# Nanobody substitutions against a TfoX N-terminal domain

A phenylalanine on a loop of the target marked the binding site, surrounded in the starting model by nanobody framework and CDR side chains. The target was a TfoX N-terminal domain-containing protein from unclassified Armatimonadota, and the binder was a 119-residue nanobody (VHH).

Target sequence: MAFDAELAERVRGVLEQFPLEAGESWGEIKMFGGLCFTLNGKMTVGLGKLRLMIRLSDVDSEEAMASDLVEPMDFTGKPLKNFAYVKEEGFASDEQLLEWIRKSATYVRTLPDKPKKPRKK

Starting nanobody: QVQLVESGGGLVQAGGSLRLSCAASGYISGIGSTGWYRQAPGKERELVAGINEFLEVIYYADSVKGRFTISRDNAKNTVYLQMNSLKPEDTAVYYCAAKDPTDDDVLYWGQGTQVTVSS

All structures and outcomes were computed, and none was tested experimentally. In each trial, a script made substitutions in the incumbent, the best design up to that point, and the variant was compared with it. Substitutions always refer to the binder, and numbering runs sequentially along each chain rather than following an antibody scheme.

## The CDR2 flank and the CDR3 loop

In trial 1, p.Glu56Thr/p.Tyr59Asn scored far below the incumbent. Binder Glu56 had formed a salt bridge with target Arg51 and rested against target Tyr85, while binder Tyr59 had covered target Gly33. The variant could not be placed reliably on the target. Losing a charge and an aromatic surface were both plausible causes, but the trial did not separate them.

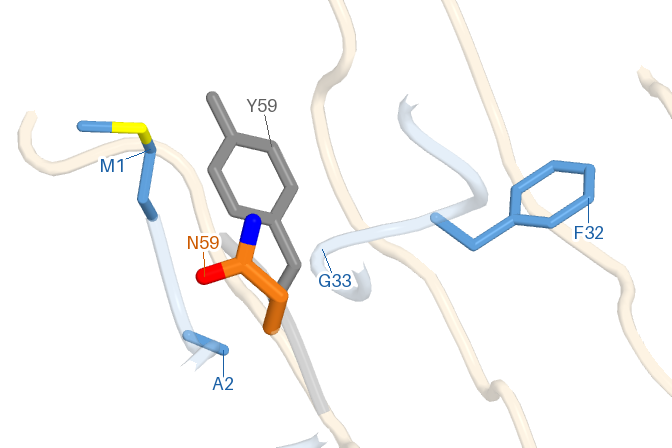
The p.Tyr59Asn substitution near target Met1, Ala2, Phe32 and Gly33, with the old side chain gray, the new one orange and the target blue. The close-ups each come from a single predicted structure, whose polar contacts are dashed; some don't hold up in repeat predictions, and the text doesn't count them.

Trial 2, p.Pro101Ile, scored below the incumbent. This CDR3 position exchanged its contact with target Leu80 for one with Phe83. In CDR2, Phe54 gained target Leu80 but lost Met31, and Glu53 and Glu56 both lost their contacts with target Tyr85, including a backbone hydrogen bond. Proline's compact, rigid ring may have helped the two binder loops sit together.

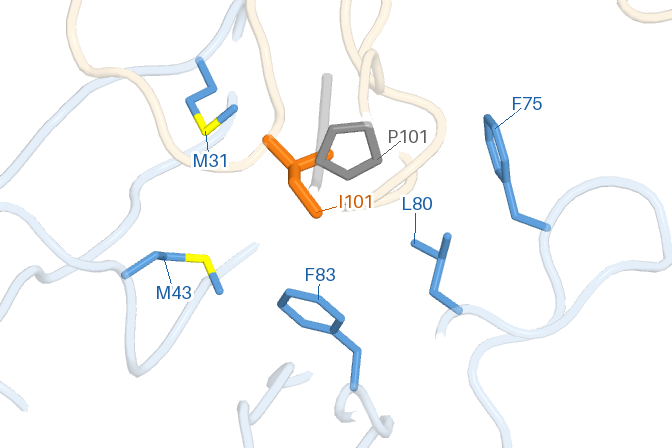
The p.Pro101Ile substitution with target Met31, Leu80 and Phe83.

The conservative pair p.Glu56Asp/p.Ile58Val also scored lower in trial 3. Binder Asp56 kept the salt bridge to target Arg51 but no longer touched Tyr85, and position 58 remained marginal. Binder Phe54 lost target Met31, while binder Asn74 gained a hydrogen bond to the backbone of target Phe75. Glutamate's extra methylene may have mattered alongside its charge, although its effect was not isolated.

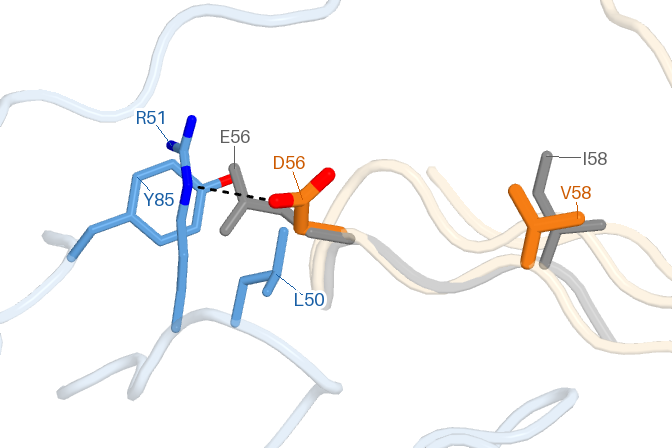
The p.Glu56Asp/p.Ile58Val substitutions beside target Leu50, Arg51 and Tyr85.

## The methionine-rich pocket and its surroundings

With p.Phe54Ser, trial 4 scored far below the incumbent. Binder Phe54 had occupied a pocket formed by target Met31, Met43, Met53, Met73, Phe75 and Phe83, with a backbone hydrogen bond to Tyr85. Flexible methionines and aromatic rings suit a phenyl group, whereas a small, polar serine would leave the space largely empty. No dependable binding pose emerged.

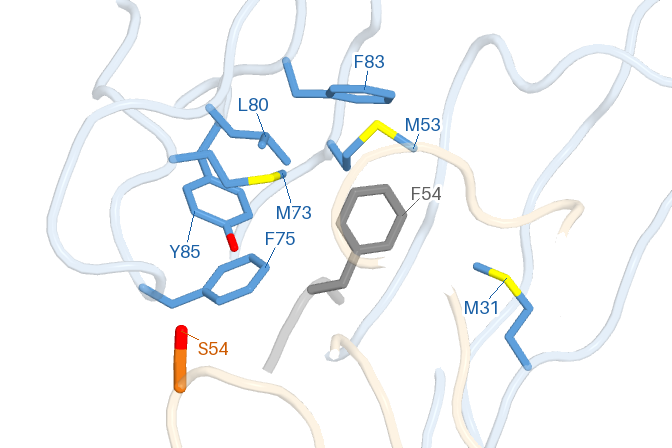
The p.Phe54Ser variant overlaid on the incumbent's pose, with target Met31, Met53, Met73, Phe75 and Phe83.

Trial 5 combined p.Ala97Val/p.Pro101Met and scored below the incumbent. Binder Val97 touched target Phe32, as alanine had. Binder Met101 left target Leu80 and reached Met31 and Met53, while binder Phe54 lost both of those contacts, along with Met43, and gained Leu80. The long methionine appeared to compete with Phe54 for the pocket.

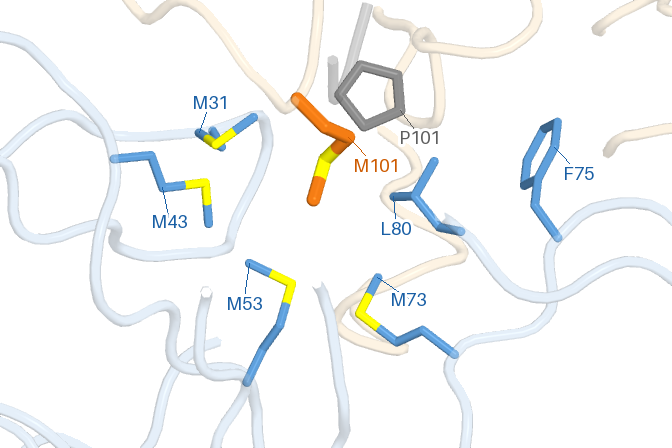
The p.Pro101Met substitution among target Met31, Met43, Met53 and Leu80.

In trial 6, p.Gly32Thr scored level with the incumbent and was not retained. The CDR1 threonine rested against target Phe75, which glycine had only grazed, and binder Phe54 added a contact with target Leu80. The position accommodated a side chain, but the extra contact at the pocket's edge brought no evident benefit.

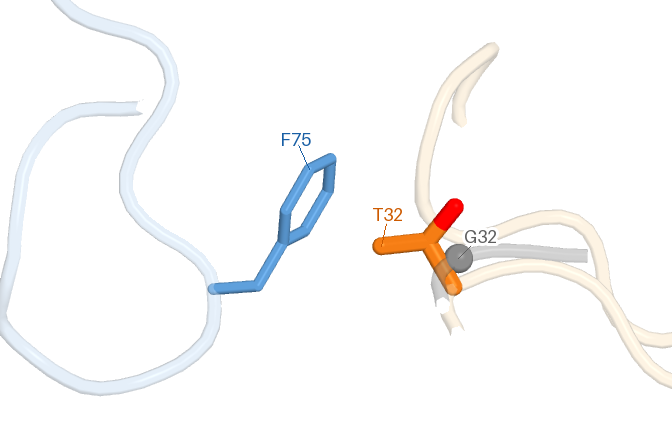
The p.Gly32Thr substitution next to target Phe75.

The variant in trial 7, p.Tyr59Asn/p.Asp103Glu, scored below the incumbent. Binder Asn59 touched target Ala2 as well as Gly33. Binder Asp103 had formed a salt bridge with target Lys114, but the longer glutamate made no consistent contact. Because Asn59 was compatible with a defined pose here, it was unlikely to explain the result of trial 1 by itself.

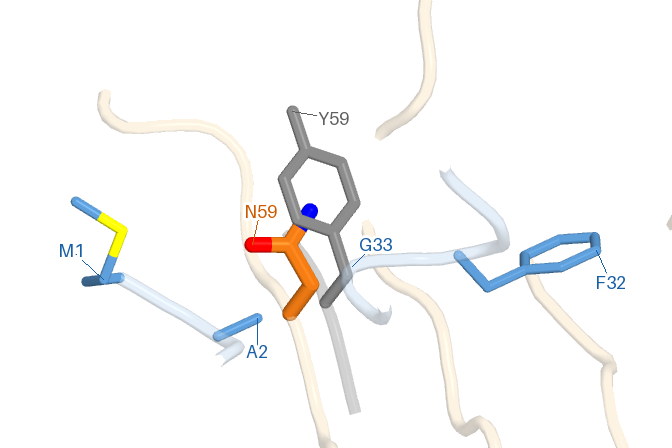
The p.Tyr59Asn substitution with target Met1, Ala2, Phe32 and Gly33.

For p.Thr34Val/p.Leu55Trp, in trial 8, the score fell far below the incumbent's. Binder Thr34 had only brushed target Phe32, but binder Leu55 had fitted against target Met31, Gly34, Leu35, Gly46, Leu47 and Met53. The variant's placement was uncertain. A surface partly made of glycine backbone could hardly yield to an indole ring, so crowding was plausible, though Val34 may also have contributed.

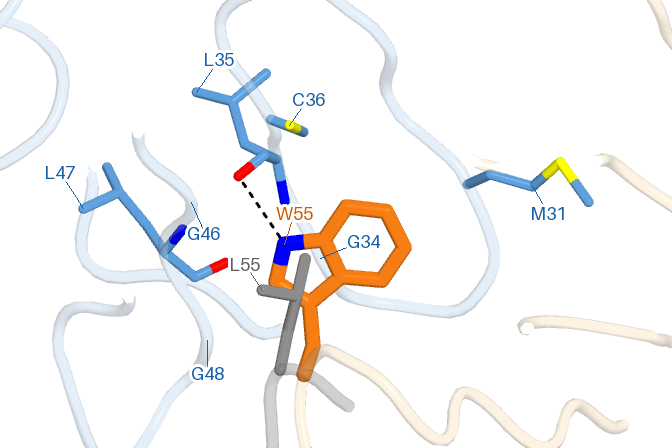
The p.Leu55Trp substitution among target Met31, Gly34, Leu35, Gly46 and Leu47.

Trial 9 introduced p.Phe54Val, which scored far below the incumbent. Valine kept the backbone hydrogen bond to target Tyr85 and the contacts with Met53, Met73 and Phe75, but lost Met31, Met43 and Phe83. Hydrophobicity alone was evidently insufficient, probably because the side chain was too short to span the pocket.

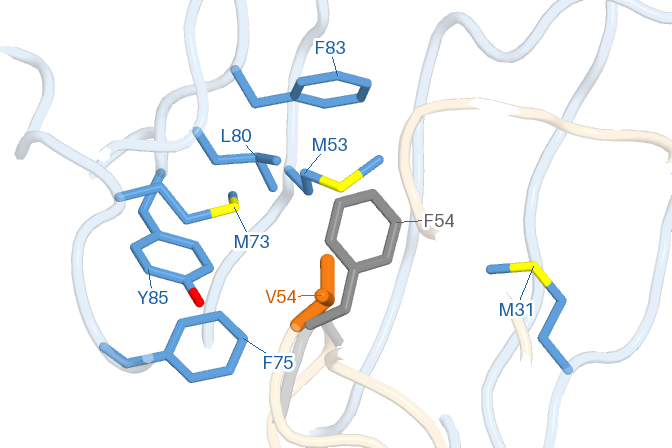
The p.Phe54Val substitution with target Met31, Met53, Met73, Phe75, Phe83 and Tyr85.

A score below the incumbent's followed p.Val57Gln in trial 10. Binder Val57 had lain against target Ala2, Gly33 and Gly48, and glutamine retained only Ala2. This patch of small residues seemed better suited to a compact, branched side chain than to a long, polar one.

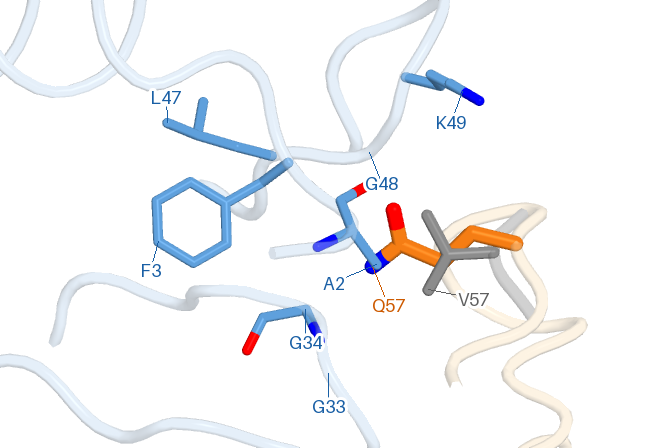
The p.Val57Gln substitution near target Ala2, Gly33 and Gly48.

In trial 11, p.Thr34Trp/p.Phe54Ile scored below the incumbent. Despite its bulk, binder Trp34 made only glancing contact with target Phe32. Binder Ile54 kept target Met53, Met73 and the Tyr85 hydrogen bond and gained Leu80, but lost Met31, Met43, Phe75 and Phe83. Binder Glu53 added target Thr76. The drop was smaller than with valine, consistent with a larger side chain filling more of the pocket, although the second substitution confounded the comparison.

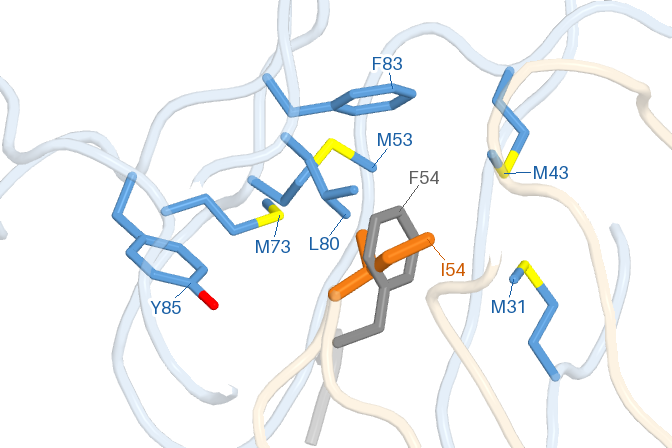
The p.Phe54Ile substitution with target Met31, Met43, Met53, Met73, Leu80 and Phe83.

## The target's C-terminal tail and Phe32 loop

Trial 12, p.Asp105Tyr, scored above the incumbent and replaced it. Binder Asp105 had made only fleeting contact with target Gly41 and Lys114, whereas tyrosine settled against both. An aromatic ring can lie along the aliphatic part of a lysine, and that added surface probably offered more than a carboxylate with no established salt bridge.

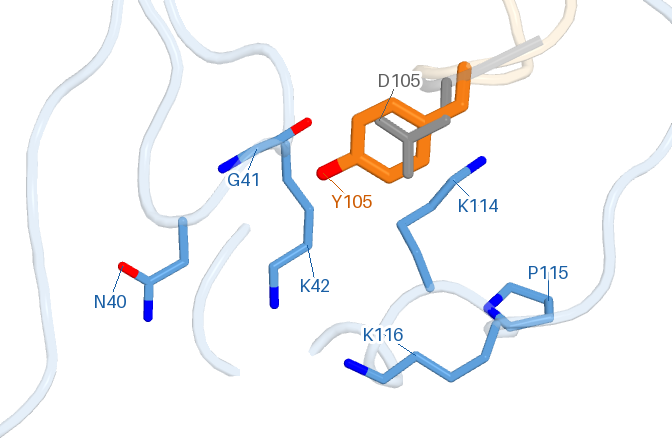
The p.Asp105Tyr substitution near target Gly41, Lys42, Lys114 and Pro115.

Made on the Tyr105 design, p.Ser33Ala/p.Leu107Trp scored above it in trial 13 and became the incumbent. Binder Ser33 and Leu107 had each touched only target Phe32. Both replacements kept that contact and added target Met31, and Trp107 also reached target Ile29. Removing a hydroxyl and adding a broad ring both suited this nonpolar surface, so neither substitution could be credited alone.

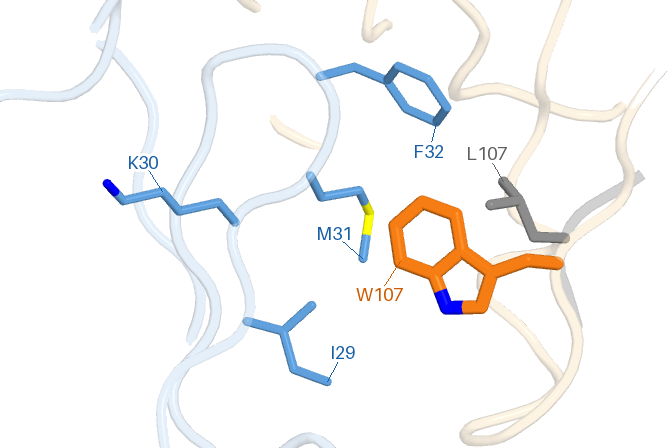
The p.Leu107Trp substitution beside target Ile29, Lys30, Met31 and Phe32.

In trial 14, p.Thr34Met scored far below the new incumbent. Binder Thr34 had been only lightly engaged with target Phe32, yet the variant had no well-defined pose. The contacts did not explain this. Nor did size alone, since the larger tryptophan had allowed a pose in trial 11, albeit in a different background.

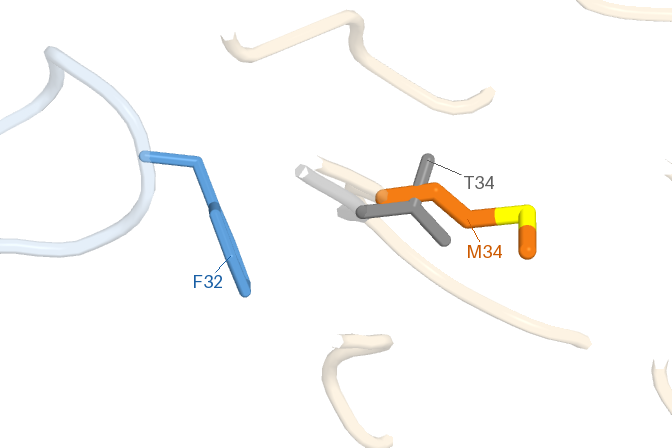
The p.Thr34Met variant overlaid on the incumbent's pose, with target Phe32.

## CDR2 and CDR3 around the Met31 region

The p.Val57Pro variant of trial 15 scored far below the incumbent. Valine's contacts with target Ala2, Gly33 and Gly48 gave way to an unresolved binding mode. Proline is similarly small and nonpolar, but it restricts the backbone and lacks an amide hydrogen. It may therefore have distorted the CDR2 segment carrying Phe54 and Leu55.

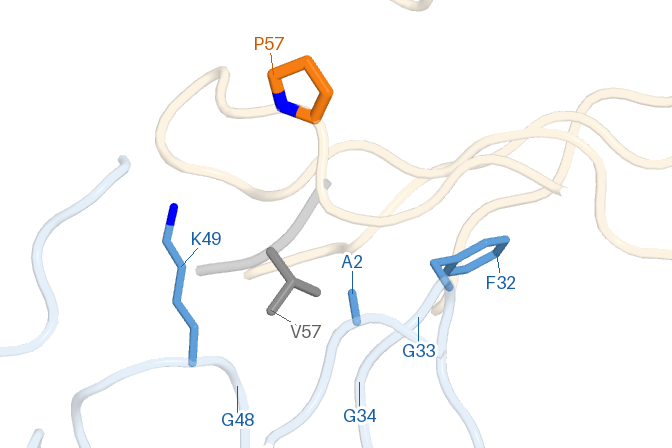
The p.Val57Pro variant overlaid on the incumbent's pose, with target Ala2, Gly33 and Gly48.

Trial 16, p.Lys99Arg/p.Asp104Glu, likewise scored far lower. Binder Lys99 had rested on target Met31. Binder Asp104 had touched target Lys42, hydrogen-bonded to the Met43 backbone and formed a salt bridge with Arg55. Both charges were preserved, yet no reliable complex was modelled, suggesting that side-chain length or shape mattered at one or both positions.

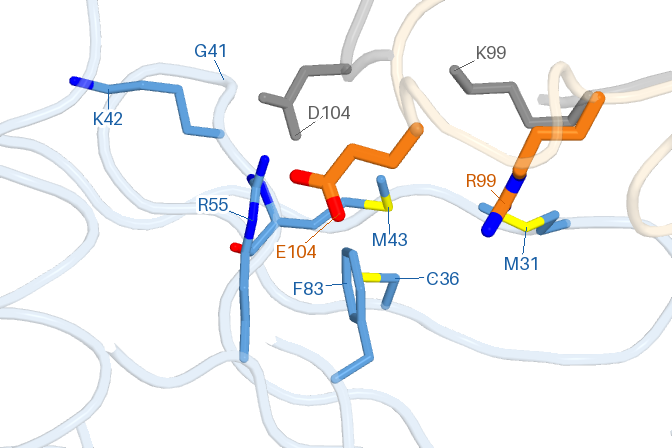
The p.Lys99Arg/p.Asp104Glu variant overlaid on the incumbent's pose, with target Met31, Lys42, Met43 and Arg55.

With p.Phe54Leu/p.Pro101Leu, trial 17 scored below the incumbent. Binder Leu54 retained target Met53, Met73, Phe75, Phe83 and the Tyr85 hydrogen bond but lost Met31 and Met43, while binder Leu101 kept target Leu80. Binder Leu55 gained target Leu47, and binder Ala33 lost target Met31. Like valine and isoleucine, leucine appeared unable to reach across the whole pocket, though removing the proline may have added to the loss.

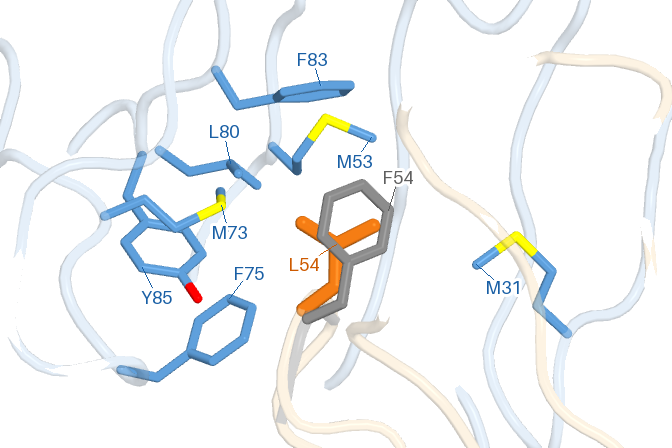
The p.Phe54Leu substitution with target Met31, Met53, Met73, Phe75 and Phe83.

In trial 18, p.Gly50His/p.Ala98Val scored far below the incumbent. Both original binder residues had lain at the fringe of target Phe32, and the variant could not be positioned with any certainty. The larger side chains may have crowded that ring or disturbed the nanobody's own packing.

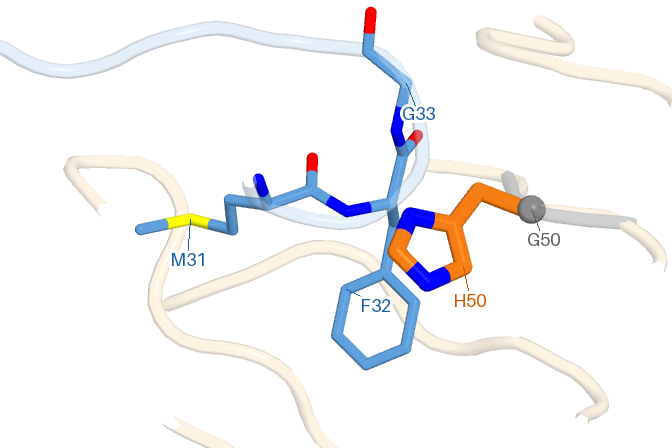
The p.Gly50His variant overlaid on the incumbent's pose, with target Met31, Phe32 and Gly33.

## The interface as a whole

The best design came from trial 13 and carried p.Ser33Ala/p.Asp105Tyr/p.Leu107Trp. It scored far above the starting nanobody, and its interface was predicted with moderate confidence. In this model, binder Tyr105 lay against target Asp113, Lys114 and Pro115 and hydrogen-bonded to the Lys114 backbone, while the salt bridge from binder Asp103 was no longer seen.

Final nanobody: QVQLVESGGGLVQAGGSLRLSCAASGYISGIGATGWYRQAPGKERELVAGINEFLEVIYYADSVKGRFTISRDNAKNTVYLQMNSLKPEDTAVYYCAAKDPTDDYVWYWGQGTQVTVSS

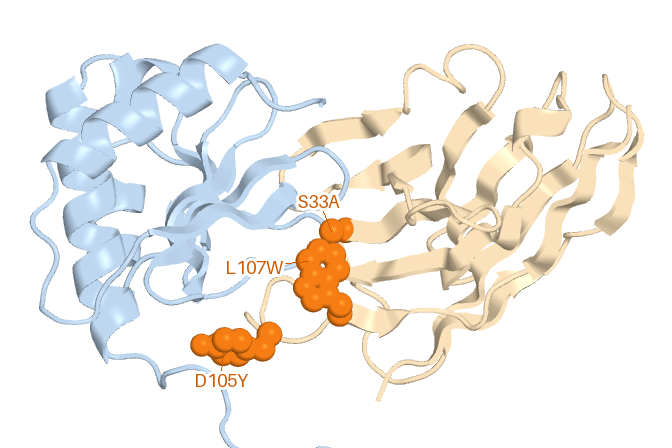
The final complex, with the target pale blue, the binder pale orange and the side chains that differ from the start as orange spheres.

The predictions favored a binder that covered two hydrophobic features. The target's methionine-rich pocket was best served by Phe54, flanked by Leu55, a compact Val57 and Pro101. Target Phe32 was enclosed by binder Ala33, Tyr37, Leu47, Ala97 and Trp107, with the tryptophan extending to target Ile29 and Met31. At the margins, the preferred design placed an aromatic Tyr105 against the target's tail and paired binder Glu56 and Asp104 with target Arg51 and Arg55, respectively.

The predictions disfavored smaller side chains at binder position 54, glutamine or proline at 57, isoleucine at 101 and methionine at 34. Evidence from paired substitutions also cautioned against added bulk at 50, 55 and 98, other replacements of Pro101, and assuming that residues of like charge were interchangeable.